User: What surface does this minibinder cover on its target, a HepT-like ribonuclease domain-containing protein from Fusobacteriaceae?

Target sequence: MSRSKHYYNYIIDIFDRIERIKNKTKQTSFENFIENSDFQEIIEYNLLIIGEAVSKIPSEVLIKYNSDPLYWRQIKDMRNFLIHQYWGVSLEMVYQVATVDILDLEKFIEKMIIKEKENLE

Starting binder, 66 residues: EEVTVEDLERDLSVFITWAKFYIKQLKNKKSGKYSEDEIEFAKSVAEWRKRKFLRDLEQYKEQLAQ

Advisor: It covers a mostly helical surface, where the target's hydrophobic Met78, Phe81, Met93 and Val97 lie alongside the polar Gln74 and Gln96 and the acidic Asp68, Glu92, Asp101 and Asp104. The binder meets it with two helices joined by a loop. Every structure and binding effect discussed here is predicted by computation, not measured.

Each mutant is compared with the parent sequence, meaning the best design so far.

User: What does Val45Asn do?

Advisor: Val45, in the binder's second helix, rests against the target's Gln74. The mutant ranks far lower than the parent sequence. It has no reliable pose on the target, perhaps because a short, polar amide is costly to bury where a hydrophobic side chain sat.

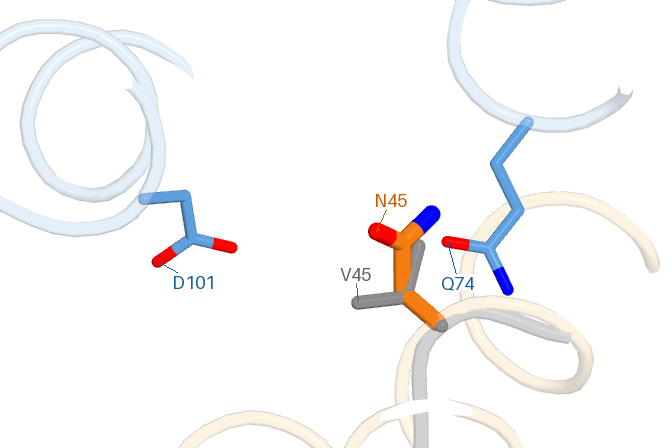
Val45Asn is overlaid on the parent's pose, with the old side chain gray, the new one orange and the target's Gln74 and Asp101 blue. These views use one predicted model apiece and draw its polar contacts as dashes; the description keeps to bonds found in a majority of the models.

User: And Arg49Ile, a turn along that helix?

Advisor: Arg49 forms salt bridges with the target's Asp101 and Asp104. With isoleucine, the design is predicted to bind much worse. Its placement becomes uncertain, probably because an uncharged side chain cannot pair with those acids.

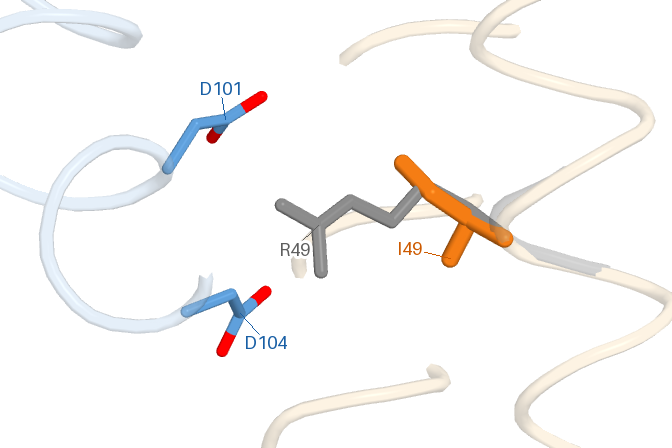
Arg49Ile is laid onto the parent's pose beside the target's Asp101 and Asp104.

User: What about Thr17Ser, in the first helix?

Advisor: Thr17 leans on the target's Gln96. This swap ranks far lower, and no dependable complex emerges. Serine keeps the hydroxyl but lacks the methyl group, which may be needed for a close fit.

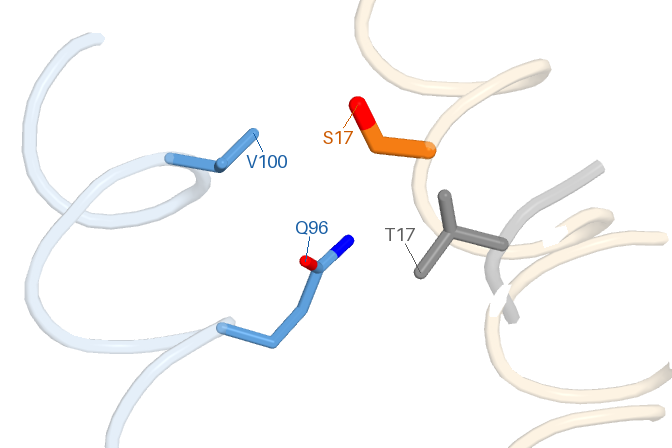
Thr17Ser is shown with the target's Gln96 and Val100.

User: How does Ser35Thr fare?

Advisor: Ser35 lies in the binder's loop and has no lasting contact with the target in this parent. Predicted binding is much worse, with the binder's position unresolved. The contacts do not explain this.

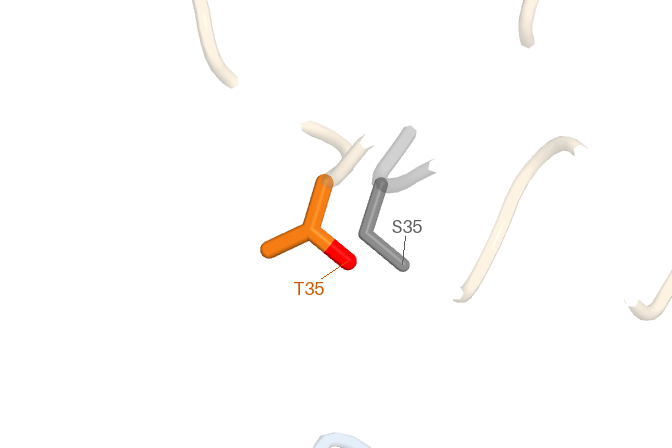
Ser35Thr appears with no target residue close enough to draw.

User: What happens with Arg10Trp?

Advisor: From the first helix, Arg10 hydrogen-bonds to the backbone of the target's Val100 and forms a salt bridge with its Asp104. The mutant ranks far lower and cannot be placed with confidence. Tryptophan has neither arginine's charge nor its flexible reach, so it probably cannot keep those links.

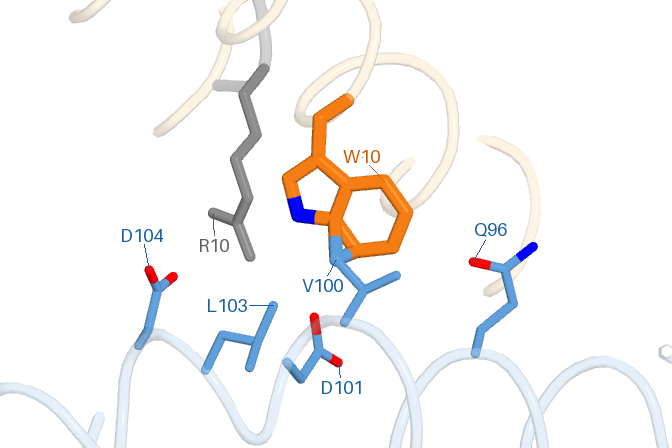
Arg10Trp is drawn among the target's Gln96, Val100, Asp101, Leu103 and Asp104.

User: And Lys33Asn?

Advisor: Lys33, in the loop, only grazes the target's Trp87 and Gly88. The design is predicted to bind far worse, and it finds no clear pose. Such faint contacts offer no explanation for so large a drop.

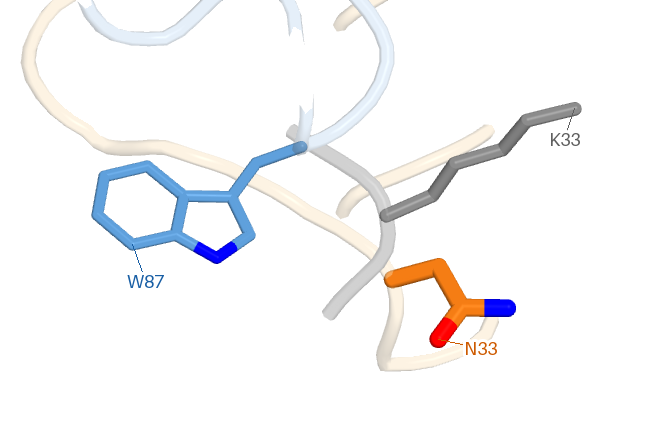
Lys33Asn is overlaid on the parent's pose near the target's Trp87.

User: What does Glu38Gln do?

Advisor: Glu38, in the second helix, lies against the target's Phe81 and hydrogen-bonds to the backbone of its Val89. This mutant ranks higher and becomes the parent sequence. Gln38 keeps the Phe81 contact, adds one with the target's Gln85, and bonds to the backbone of its Gly88 instead. A neutral amide can both donate and accept hydrogen bonds, which may suit this target loop better than a negative charge does.

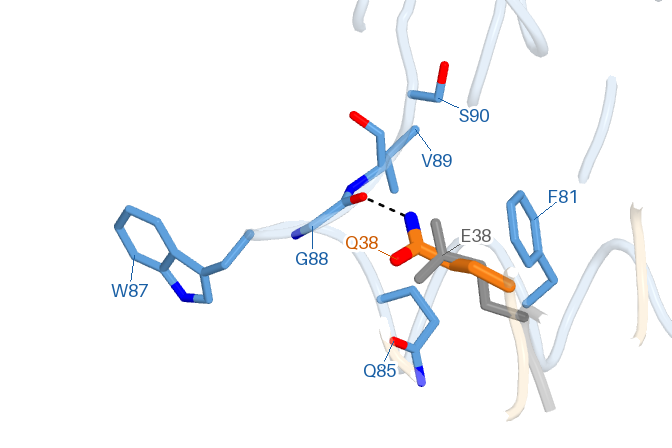
Glu38Gln is shown with the target's Phe81, Gln85, Gly88 and Val89.

User: How about Ser35Asp?

Advisor: In the parent sequence carrying Gln38, the binder's Ser35 hydrogen-bonds to the target's Gln85. Aspartate there ranks far lower, leaving no trustworthy pose. Since neutral threonine also fares badly, charge is unlikely to be the whole reason, and the loop may need serine's small size.

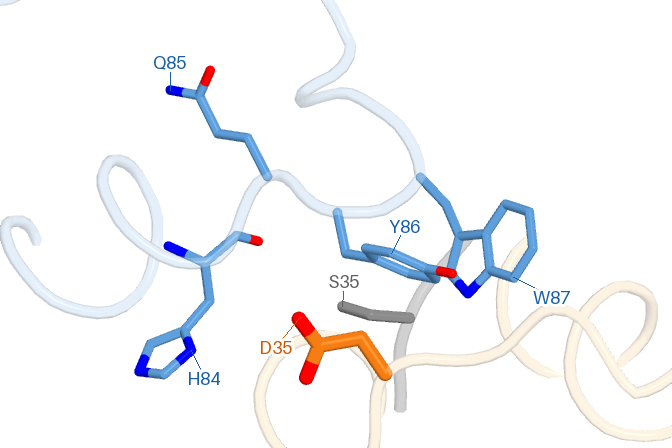
Ser35Asp appears beside the target's His84, Gln85, Tyr86 and Trp87.

User: What comes of Val14Tyr?

Advisor: Val14, in the first helix, lightly brushes the target's Gln96, Val100 and Asp101. The swap makes predicted binding much worse, and the arrangement of the complex is uncertain. Light contact need not mean spare room, and a tyrosine ring may crowd this spot.

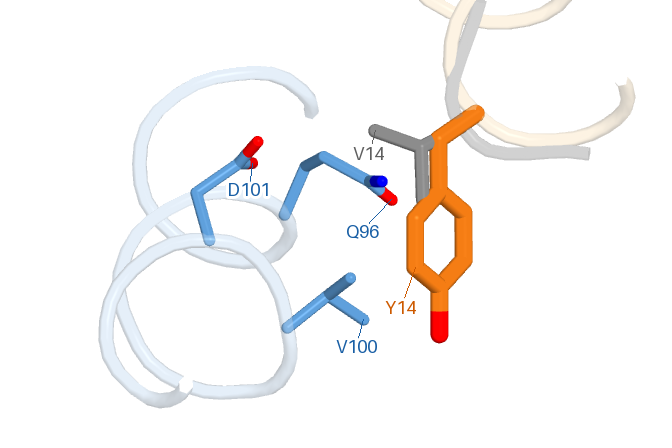
Val14Tyr is drawn with the target's Gln96, Val100 and Asp101.

User: And Arg10Ala?

Advisor: In this parent, Arg10 still bonds to the target's Val100 backbone and pairs with its Asp104. The alanine mutant ranks far lower. Ala10 makes no consistent contact with the target. Together with the tryptophan result, this suggests that the position depends on arginine's charge and hydrogen bonding.

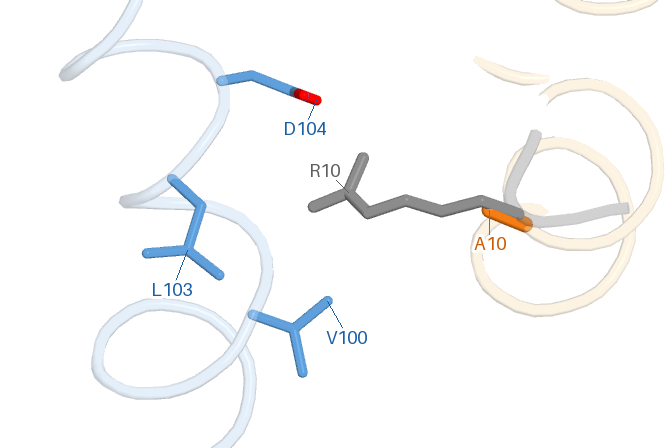
Arg10Ala is shown near the target's Val100, Leu103 and Asp104.

User: How does Thr17Tyr compare with its parent?

Advisor: Thr17 still sits against the target's Gln96. With tyrosine, the binder is predicted to bind far worse and has no well-defined placement. The ring may be too large for a space that threonine fits closely.

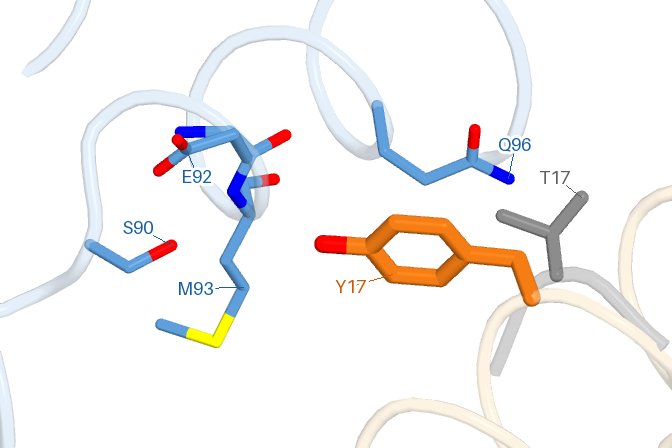
Thr17Tyr appears with the target's Ser90, Glu92, Met93 and Gln96.

User: What about Phe41Asn?

Advisor: Phe41, in the second helix, nestles among the target's Gln74, Phe81 and Met93. This mutant ranks much lower, without a reliable pose. A small polar side chain probably leaves that largely hydrophobic patch poorly covered.

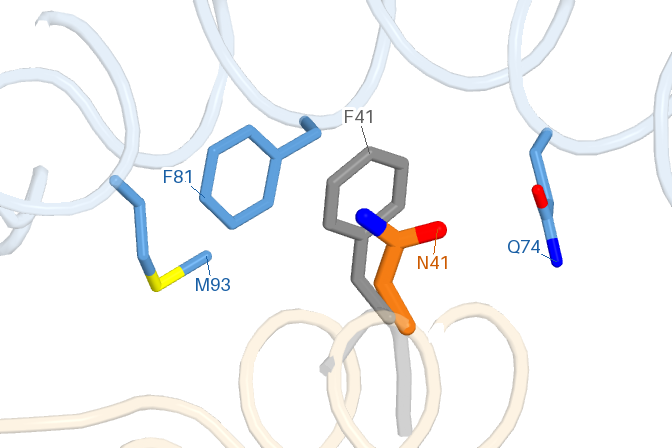
Phe41Asn is laid onto the parent's pose with the target's Gln74, Phe81 and Met93.

User: What happens with Phe21Tyr?

Advisor: Phe21, in the first helix, presses against the target's Glu92, Met93 and Gln96. Binding is predicted to be far worse, and no convincing complex forms in the model. Tyrosine adds only a hydroxyl, so the ring's tip may lack either the room or a hydrogen-bond partner for it.

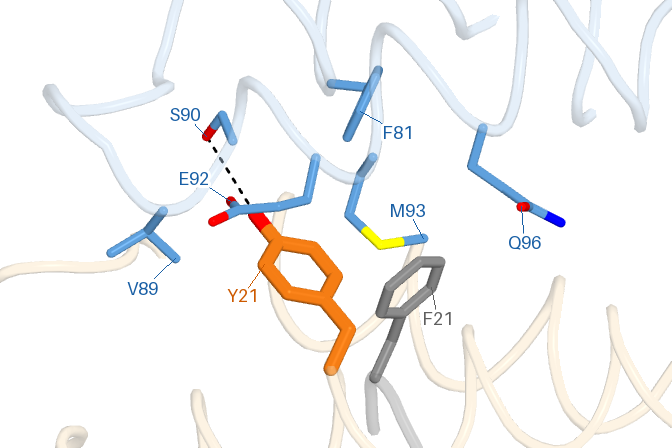
Phe21Tyr is drawn among target residues including Phe81, Glu92, Met93 and Gln96.

User: And Phe41Met?

Advisor: This replaces the ring that contacts the target's Gln74, Phe81 and Met93. It ranks far lower than the parent sequence, with the pose in doubt. As both methionine and asparagine fall short, hydrophobicity alone seems insufficient, and the broad, rigid ring probably matters.

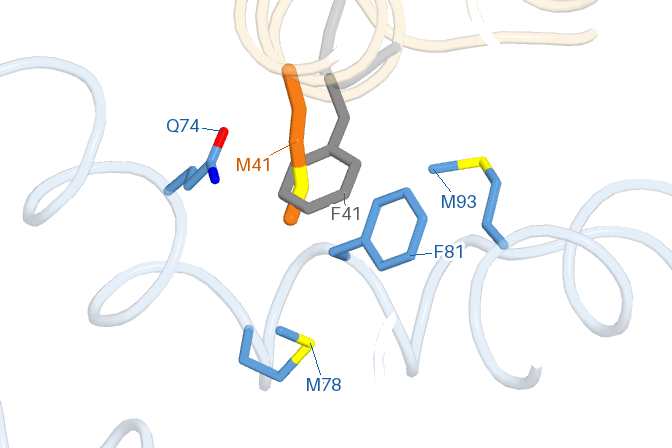
Phe41Met is shown with the target's Gln74, Met78, Phe81 and Met93.

User: How does Trp18Phe fare?

Advisor: Trp18, in the first helix, spreads across the target's Met93, Gln96, Val97 and Asp101, and hydrogen-bonds to that aspartate. The mutant is predicted to bind much worse and cannot be positioned reliably. Phenylalanine is smaller and lacks the indole NH, so lost packing, the lost bond or both could be responsible.

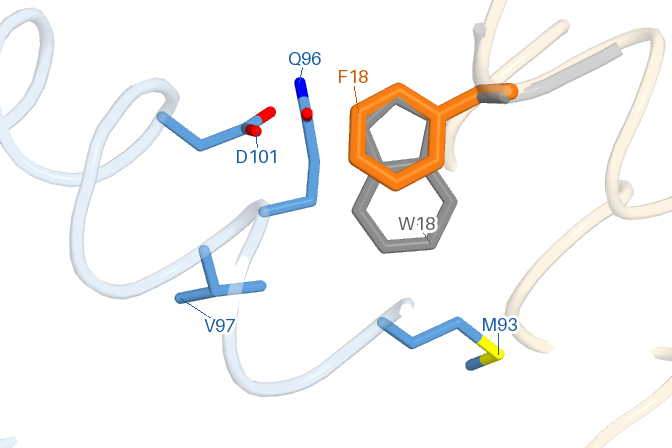
Trp18Phe is overlaid on the parent's pose beside the target's Met93, Gln96, Val97 and Asp101.

User: What about Val45Met?

Advisor: Val45 still rests against the target's Gln74. With methionine the design is predicted to bind better, so this swap joins Glu38Gln in the parent sequence. Met45 touches both Gln74 and the target's Asp101, and its backbone hydrogen-bonds to Gln74.

Elsewhere, the binder's Phe41 gains contact with the target's Val97, and the binder's Arg51 with the target's Leu70. Hydrogen bonds from the binder's Ser44 backbone to Gln74, and from its Trp48 to the target's Asp68, are lost. A longer, flexible hydrophobic side chain probably fills space that valine and asparagine cannot reach.

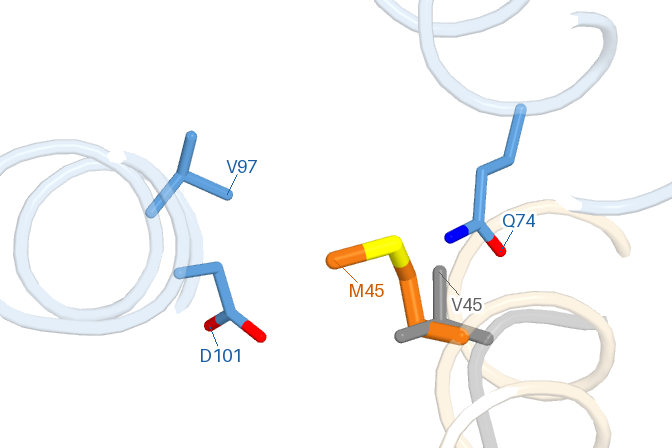
Val45Met appears with the target's Gln74, Val97 and Asp101.

User: What does Thr17His do?

Advisor: Thr17 keeps its contact with the target's Gln96 in this parent. The histidine mutant ranks far lower. His17 only skims Gln96, so a bigger side chain brings less contact. Alongside serine and tyrosine, this points to a preference for threonine's compact, branched shape.

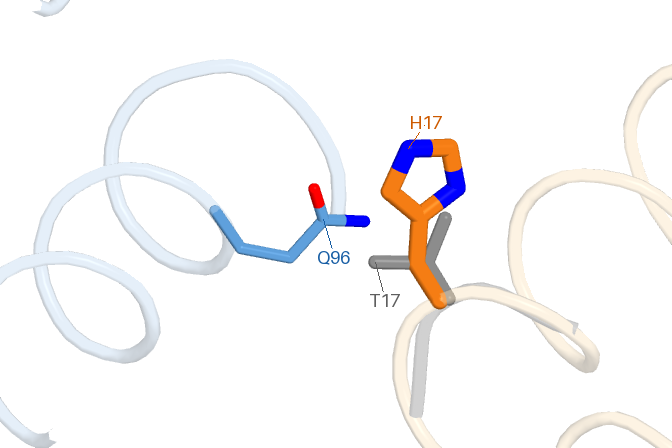
Thr17His is drawn beside the target's Gln96.

User: Which design is best overall?

Advisor: The one carrying Glu38Gln+Val45Met. It ranks far higher than the starting binder, and its interface is predicted with confidence.

Its sequence: EEVTVEDLERDLSVFITWAKFYIKQLKNKKSGKYSEDQIEFAKSMAEWRKRKFLRDLEQYKEQLAQ

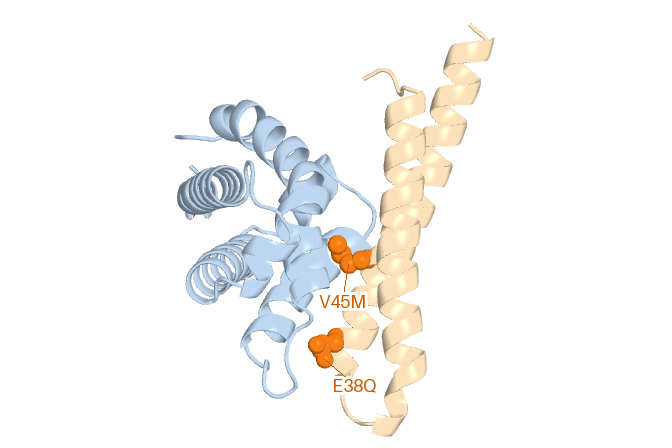
The whole final complex shows the target in pale blue and the binder in pale orange, with the Glu38Gln+Val45Met side chains as orange spheres.

User: So what does this target want from a binder?

Advisor: The predictions favor an aromatic core, with the binder's Trp18, Phe21 and Phe41 gathered around the target's Met93. Even conservative swaps at these positions rank far lower. Beside that core, they favor a long hydrophobic methionine at binder position 45, against the target's Gln74 and Asp101, and a neutral glutamine at 38, bonding to the backbone of the target's Gly88.

They also favor positive charge facing the target's acids. The binder's Arg10 pairs with Asp104, and its Arg49 with Asp101 and Asp104. In the final model, the binder's Arg51 and Arg55 also pair with the target's Asp68, its Lys24 pairs with the target's Glu92, and its Trp48 covers the target's Asp68, Tyr71 and Asp104, though no mutant tests those binder positions.

Compact residues are favored at the binder's Val14, Thr17 and Ser35, and its Lys33 is preferred to asparagine for reasons that remain unclear. The predictions argue against removing the arginines at binder positions 10 and 49, putting rings at 14 or 17, trimming 17 to serine, placing a short polar side chain at 41 or 45, or assuming that a loop residue with little target contact is free to change.